The target is an MmcQ/YjbR family DNA-binding protein from Streptosporangiaceae.

Target sequence: MNEDEFTRHALSLPEVEQTTAYGPWGFALKVRGKSFAFIAMDGDVAHVKATREEQAAWAAEDPAAFEPSYSAGRFGWVLVRLPRADSGDVRELLTEAWRLTAPKRLLPKLSDADL

Starting minibinder sequence: DDDDDEEEMRDLKRLLEEMKKEIEKEVEKKGGDSGDLDRIYIREFYRELLKIPKIPDDPEEIFIMMEYAFNYIIWEIRRQ

Here is the predicted structure of the unmutated complex.
């Protein structure tokens, strides 16, 4: 997975917006003002929101690609090493992050466009 | 509400102290001829932290932004 693929999939989800750059920090991907993903300026590392159970499952499945974020990991965020991660896995992770973050009334808008 | 704000502040302070200790540890690994490098890098770390917006939309963003500042400093130390 690369930065463009990551960003394109996230922006394909309902009502997703990308912030302007936070200086050297990169960009946040938000739905209704809440961040569910964050991508570093260099494009190799991203952070994606998950439950702690999902975080542990991803880290166990592919520890080279997925691990708890250093600080935000206490809230379930997953650090993703994009060059090492399977594109299908990252798309699944991103879609689930959106589901966790979006208002309930938006959930039915998650559709074939996200496949 | 009040409990959540106070606990988050305590968590941020703990994280800050942990990050400072890790910075000092990384400087010590590079060791050798650098007497005040830990103070320089810790000052640089604080300068990066001052760039974090004071009122983020989601408080969890503060933790991610601190992590990016920390990782930048660690990368700089290791690059030397």
């Amino acid at each position: 997975m690369n930065e463009d693929e990551f960003t394109r999939h996230a922006l394909s989800l309902p009502e997703v917006e990308q912030t302007t750059a936070y200086g050297p920090w990169g960009f946040a991907l938000k739905v209704r003002g809440k961040s569910f993903a964050f991508i570093a300026m260099d494009g190799d590392v991203a952070h994606v929101k998950a439950t702690r159970e999902e975080q542990a499952a991803w880290a166990a499945e592919d520890p080279a690609a997925f691990e708890p974020s250093y600080s935000a990991g206490r809230f379930g965020w997953v650090l993703v090493r994009l060059p090492r991660a399977d594109s299908g896995d990252v798309r699944e992770l991103l879609t689930e992050a959106w589901r966790l973050t979006a208002p309930k009334r938006l959930l039915p808008k998650l559709s074939d466009a996200d496949l | 509400d009040d409990d959540d704000d106070e606990e988050e502040m305590r968590d941020l302070k703990r994280l800050l102290e942990e990050m400072k200790k890790e910075i000092e540890k990384e400087v010590e690994k590079k060791g050798g001829d650098s007497g005040d490098l830990d103070r320089i890098y810790i000052r640089e770390f604080y300068r990066e932290l001052l760039k974090i917006p004071k009122i983020p939309d989601d408080p969890e963003e503060i933790f991610i932004m601190m992590e990016y500042a920390f990782n930048y400093i660690i990368w700089e130390i290791r690059r030397q």

Every structure and outcome described here is a computational prediction rather than a measurement.

## Variant 1: E60L/Y68R/F70L

Applied to the starting design, the first reference, E60L/Y68R/F70L is predicted to destabilize the complex. All three positions lie in the binder's third helix. Originally, E60 forms a salt bridge with target K49 and a hydrogen bond with W77, Y68 rests against target W25, F38, A40 and H47, and F70 meets target Y70. The variant has no reliable modelled pose. Removing a paired charge and placing arginine on a largely nonpolar surface are both plausible costs, but their effects cannot be separated. The variant is discarded.

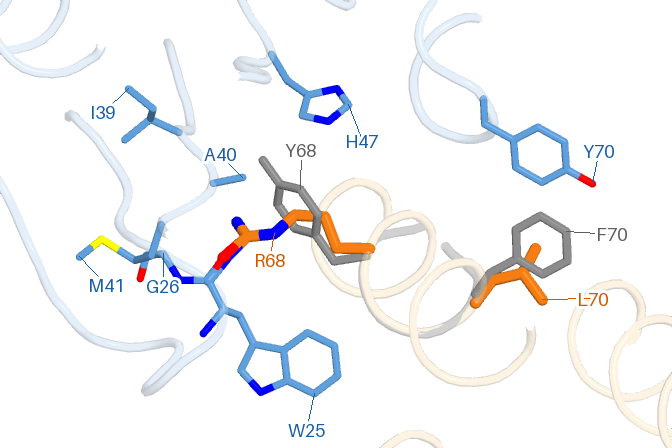
Binder replacements Y68R and F70L near target W25, A40, H47 and Y70, with old side chains in gray, new ones in orange and target residues in blue. Dashes in these pictures mark polar contacts in a single prediction; some don't hold up in repeat predictions, and the text doesn't count them.

## Variant 2: E22D/E67Y

The pair E22D/E67Y is predicted to be harmful and is dropped. Binder E22, in the first helix, only grazes target Y70, whereas E67, in the third, hydrogen bonds to the target loop at Y70 and S71. A bulky tyrosine may be unable to reproduce those bonds, although the variant's placement is too uncertain to show this.

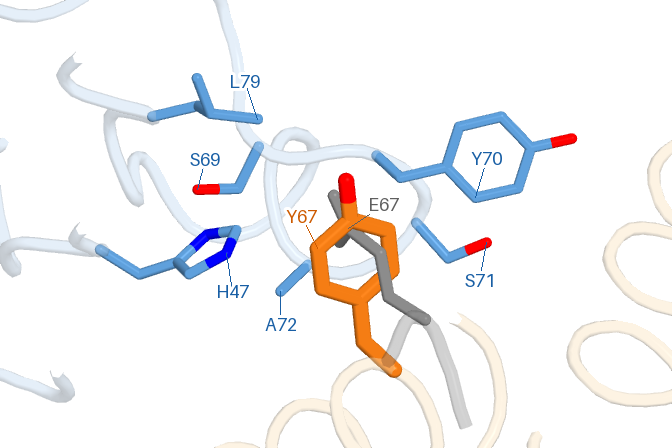
Binder E67Y beside target H47, S69, Y70 and S71.

## Variant 3: I55L

I55L is predicted to be harmless, without offering a gain. In the reference, this residue of the second helix has no persistent contact with the target, so tolerance of an isomer is unsurprising. The variant's pose is uncertain, and isoleucine stays.

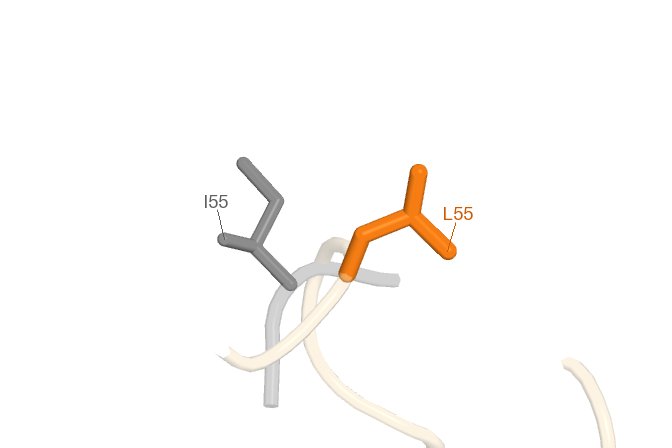
Binder I55L, with no target residue near enough to draw.

## Variant 4: Y72F

Y72F is predicted to leave the stability of the complex about unchanged. The replacement removes a hydroxyl from a third-helix residue that does not consistently reach the target. No dependable pose is obtained for the phenylalanine, and the reference stands.

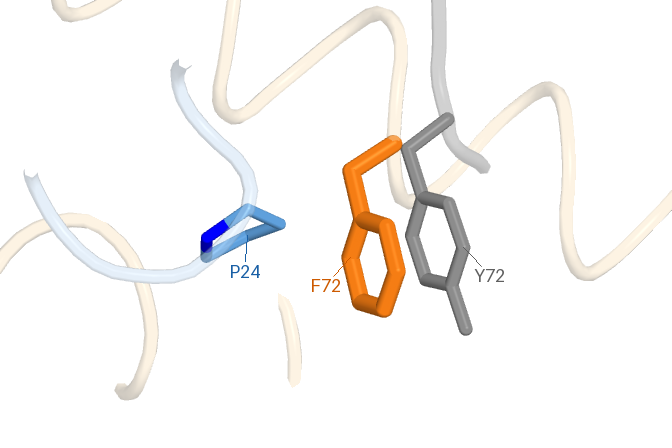
Binder Y72F near target P24.

## Variant 5: E61D

The replacement E61D is predicted to be harmless. Binder E61, in the third helix, pairs with target K30 and hydrogen bonds to S35. The shorter aspartate gives up the salt bridge but keeps a bond to S35, adds one to target Y22 and touches F38. These changes appear to balance, and the replacement is not adopted.

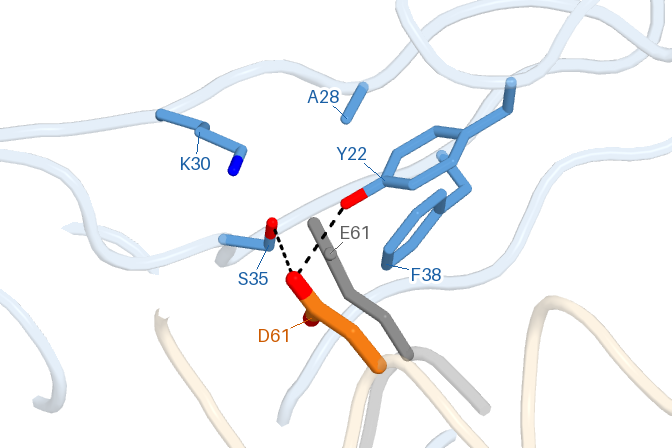
Binder E61D among target Y22, K30, S35 and F38.

## Variant 6: F70Y

With F70Y, the predicted stability is essentially that of the reference. Binder F70 lies against target Y70, and tyrosine preserves the aromatic ring, though the model cannot place this variant with confidence. Phenylalanine is retained.

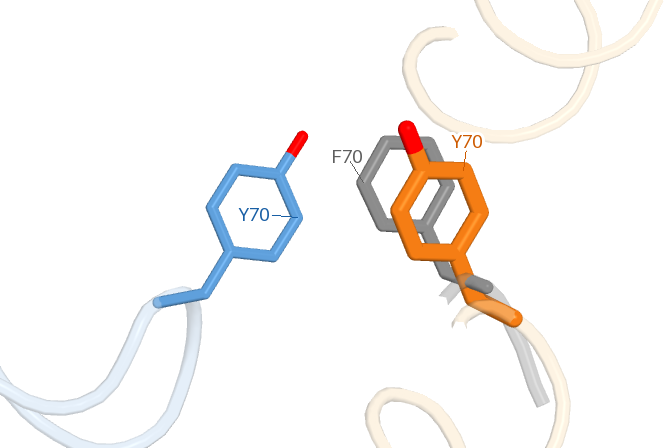
Binder F70Y next to target Y70.

## Variant 7: P56T

P56T is predicted to stabilize the complex and becomes the reference. Neither proline nor threonine makes lasting target contact from this loop between the second and third helices, but the neighbouring I55 now settles against target Y22. Releasing the backbone from the constraint of the proline ring may allow that approach, which would make the benefit indirect.

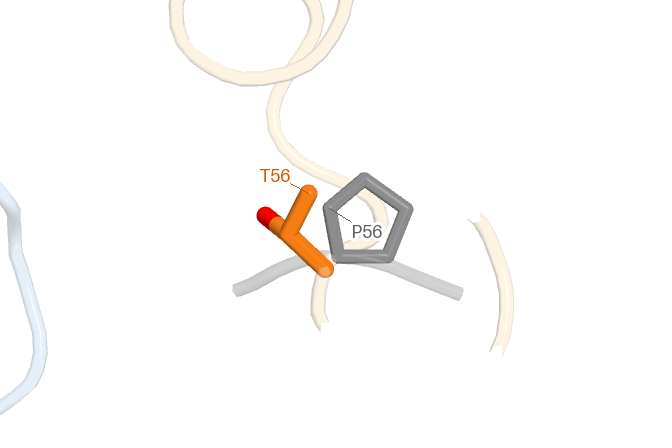
Binder P56T, with no target residue within drawing range.

## Variant 8: E67H/F70E

E67H/F70E is predicted to destabilize the complex severely and is rejected. In the reference, binder E67 hydrogen bonds to the backbone of target Y70 and S71 and to the S71 side chain, while binder F70 covers target Y70. The variant removes the carboxylate from the polar site and introduces one at the nonpolar site. Either change could be costly, and without a trustworthy pose this explanation remains tentative.

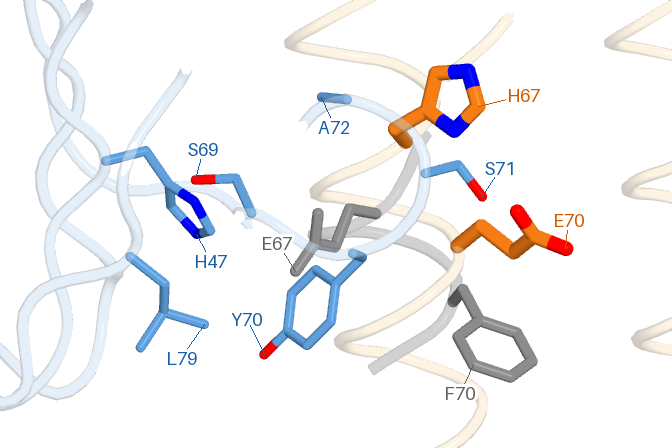
Binder E67H and F70E beside target S69, Y70, S71 and A72.

## Variant 9: I55L

Made on the reference that carries T56, I55L is again predicted to be harmless. Position 55 now touches target Y22, and leucine does so as isoleucine does, suggesting that the branching of the side chain matters little. Binder E61 loses its contact with target F38 at no evident cost. The reference is unchanged.

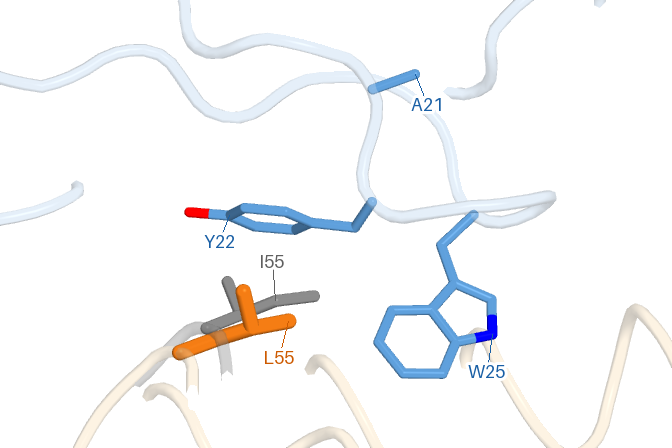
Binder I55L near target A21, Y22 and W25.

## Variant 10: E8L/F70M

Together, E8L/F70M is predicted to be helpful, and both replacements are carried forward. In the first helix, E8 lies against target F75, which leucine only brushes. Methionine preserves the contact of F70 with target Y70, while binder E67 loses its bond to the backbone of that residue. The contacts therefore do not explain the gain. Removing a charge beside an aromatic ring, or supplying a more adaptable side chain at position 70, might contribute.

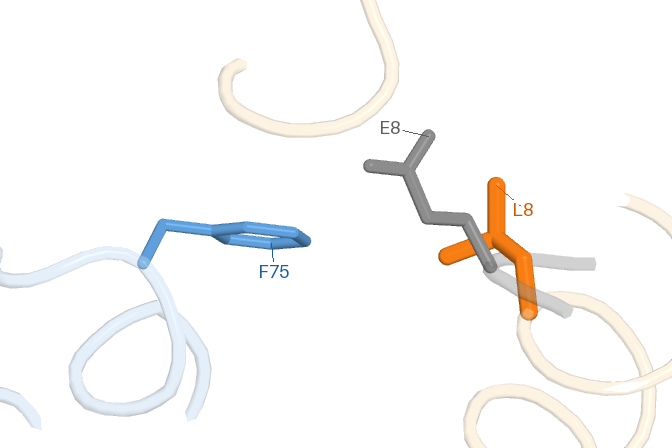
Binder E8L beside target F75.

## Variant 11: E48D/I55V

E48D/I55V is predicted to be neutral. Both second-helix side chains become shorter while keeping their character, and position 48 still meets target W25 as position 55 still meets Y22. This part of the interface seems to tolerate modest changes in size. Neither replacement is kept.

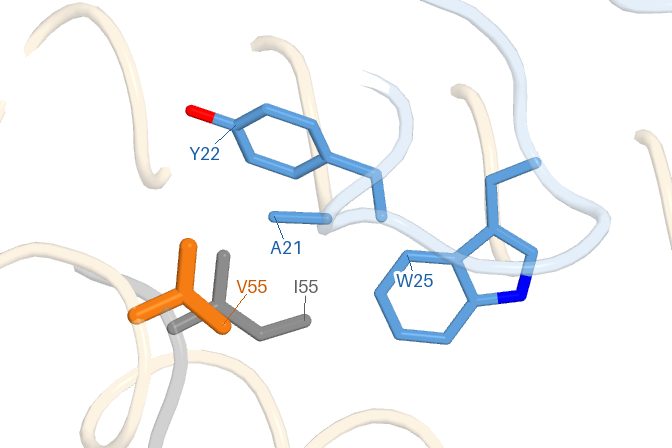
Binder I55V near target A21, Y22 and W25.

## Variant 12: Y68L

Y68L is predicted to stabilize the complex, giving a new reference. The tyrosine spans target W25, F38, A40 and H47 and hydrogen bonds to the A40 backbone, whereas leucine keeps only the nonpolar contacts with F38 and A40. Elsewhere, binder E67 regains its bond to the backbone of target Y70, and binder Y72 reaches target M41. A smaller hydrophobic residue may let the third helix seat more comfortably, outweighing the contacts surrendered at position 68 itself.

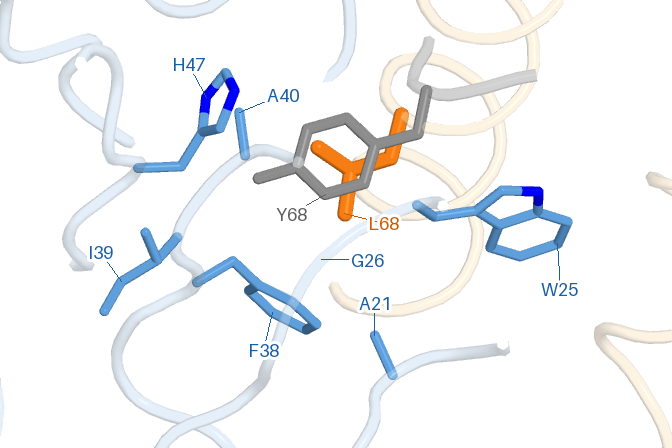
Binder Y68L among target W25, F38, A40 and H47.

## Variant 13: N71Y

The single replacement N71Y is predicted to be harmful. Binder N71, in the third helix, has no regular partner on the target, and tyrosine only skims target H47, Y70 and L79. Binder E67 gains a contact with target S69, while E61 loses one with F38. The large ring may disturb the fit without becoming buried enough to compensate, and asparagine remains.

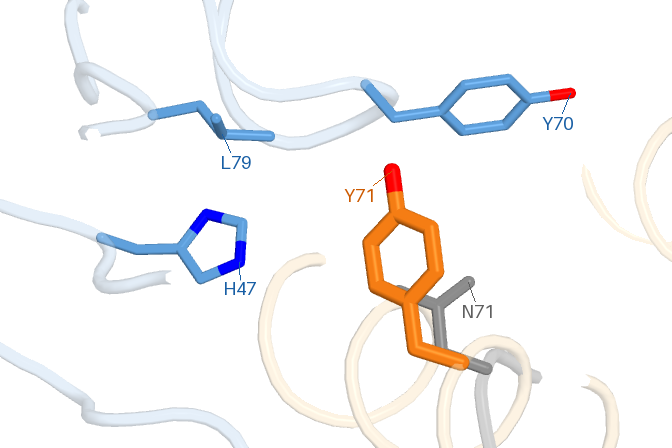
Binder N71Y near target H47, Y70 and L79.

## Variant 14: M65N/A69I/Y72F

The third-helix combination M65N/A69I/Y72F is predicted to be helpful and becomes the reference. Binder M65 lies against target A21 and F38, whereas asparagine hydrogen bonds to W25. Isoleucine at 69 offers W25 a larger nonpolar surface than alanine, and F72 keeps the tyrosine's contacts with target P24, W25 and M41.

The surroundings also adjust. Binder K51 meets target W25 as I52 leaves it and E48 loses its hydrogen bond there, and binder E18 gains a bond to target Y70. A better fit around W25 is a reasonable inference, but no single replacement can be credited. Y72F alone was neutral, though on the starting design.

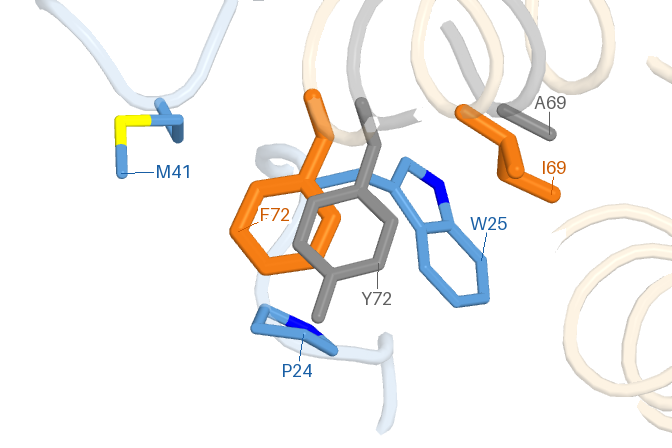
Binder A69I and Y72F beside target P24, W25 and M41.

## Variant 15: N65G

N65G is predicted to be harmless. Glycine loses the hydrogen bond to target W25 and makes only faint contact with Y22, but binder E48 now bonds to W25 and E61 to Y22. The bond from binder E18 to target Y70 also disappears. The asparagine's interaction thus seems dispensable, perhaps because other residues compensate. With no gain predicted, N65 stays.

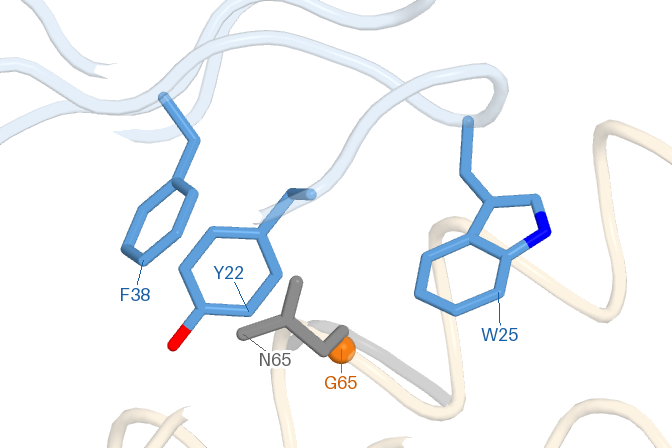
Binder N65G near target Y22, W25 and F38.

## Variant 16: M19N/I55L/I64V

For M19N/I55L/I64V, the prediction is a large destabilization of the complex. Asparagine at 19, in the first helix, largely gives up the methionine's contact with target Y70, and leucine at 55 keeps target Y22 but loses W25. Valine at 64, in the third helix, faces the same pocket as isoleucine, formed by target F38, H47, A72 and W77, with less volume to fill it. Binder F63 and E67 both lose hydrogen bonds to target S71.

Since I55L was tolerated earlier, the other two replacements are likelier causes, though neither is tested alone. The variant is set aside.

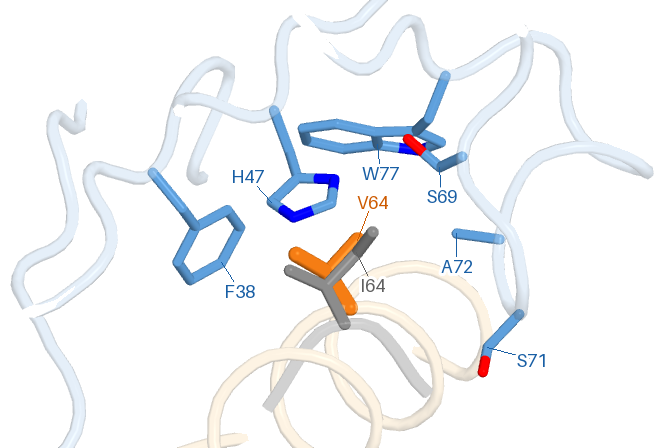
Binder I64V among target F38, H47, A72 and W77.

## Variant 17: E67D

E67D alone is predicted to be strongly harmful and is not retained. Aspartate still hydrogen bonds to target S71 and adds bonds to the backbone of Y70 and A72, but it no longer touches H47. Meanwhile, binder L15, E18 and M19 all lose their interactions with target Y70. The shorter side chain may satisfy the target loop only in an arrangement that separates Y70 from the first helix. Additional local hydrogen bonds can thus accompany a poorer predicted interface.

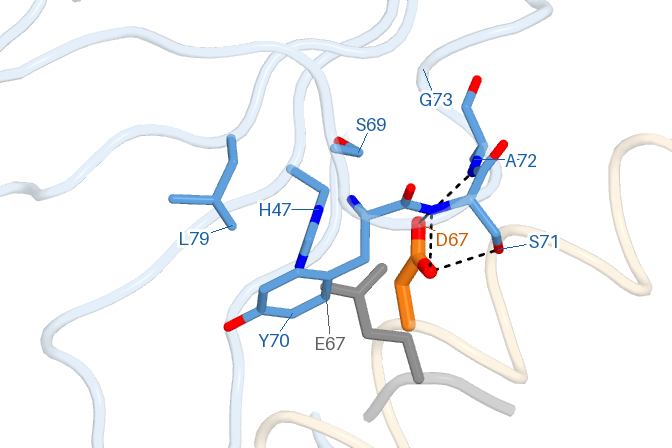
Binder E67D beside target H47, Y70, S71 and A72.

## Variant 18: E61D/I64V/E67D

E61D/I64V/E67D is predicted to destabilize the complex, though less than E67D alone. Binder D61 keeps a hydrogen bond to target S35 but loses the one to its backbone, V64 occupies the same pocket as I64, and D67 bonds to the target loop as in the preceding variant. Binder D11 loses its salt bridge with target R74, and E18 its bond to Y70.

This time L15 and M19 keep their contacts with target Y70, and E22 joins them, which may account for the milder penalty. The effects of the replacements evidently depend on one another. None is adopted.

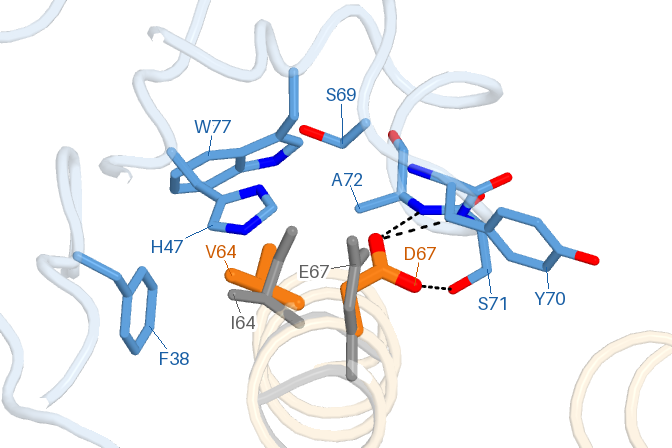
Binder I64V and E67D near target F38, H47, Y70, S71 and W77.

## Variant 19: M66L

M66L is predicted to be very harmful. Neither residue at this third-helix position maintains contact with the target, yet binder E18 loses its hydrogen bond to target Y70 and E67 its close fit against S71. N65G tolerated the same losses, so they do not explain the size of the effect. The branched leucine may instead disturb the binder's own packing. Methionine is kept.

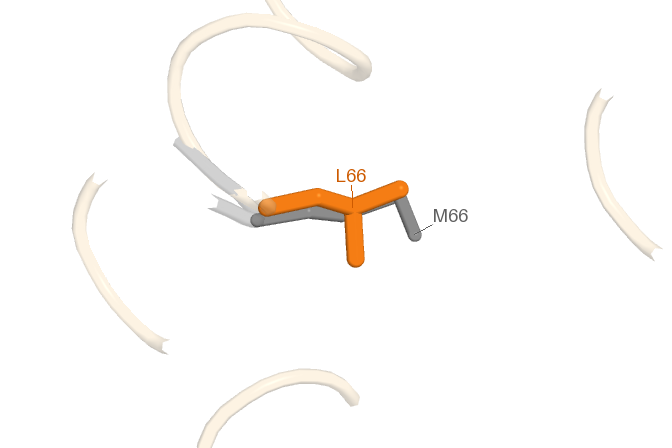
Binder M66L, with no target residue close enough to be shown.

## The final design and what the target favors

The best design is variant 14, which carries E8L/P56T/M65N/Y68L/A69I/F70M/Y72F. It is predicted to form a far more stable complex than the starting design, and its interface is modelled with confidence.

Final sequence: DDDDDEELMRDLKRLLEEMKKEIEKEVEKKGGDSGDLDRIYIREFYRELLKIPKITDDPEEIFINMELIMNFIIWEIRRQ

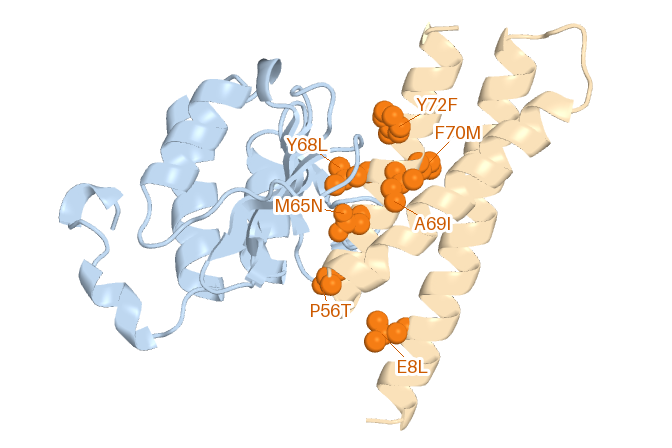
The final complex, with the target in pale blue, the binder in pale orange and side chains that differ from the start as orange spheres.

The predictions favor an interface carried by the binder's third helix, with hydrophobic side chains of suitable size. Binder I64 fills the pocket of target F38, H47, A72 and W77, leucine is preferred to tyrosine at 68 against F38 and A40, and I69 and F72 cover W25. Binder F63 lies on target S71 and F75, while L15 and M19 in the first helix engage target Y70.

Polar groups position this core. Glutamate is favored at binder 67, where it hydrogen bonds to target S71, and every variant that replaces it fares worse. Binder E60 pairs with target K49, E61 bonds to S35, E7 and D11 pair with R74, and D58 pairs with K34, although these salt bridges in the final design are not tested individually.

Binder positions 48, 55 and 65 appear tolerant, and threonine is preferred to proline at 56. The predictions argue against shortening E67, placing tyrosine at 71 or exchanging M66 for leucine. Less directly, they also argue against charges at 68 or 70 and against loosening the first helix's hold on target Y70.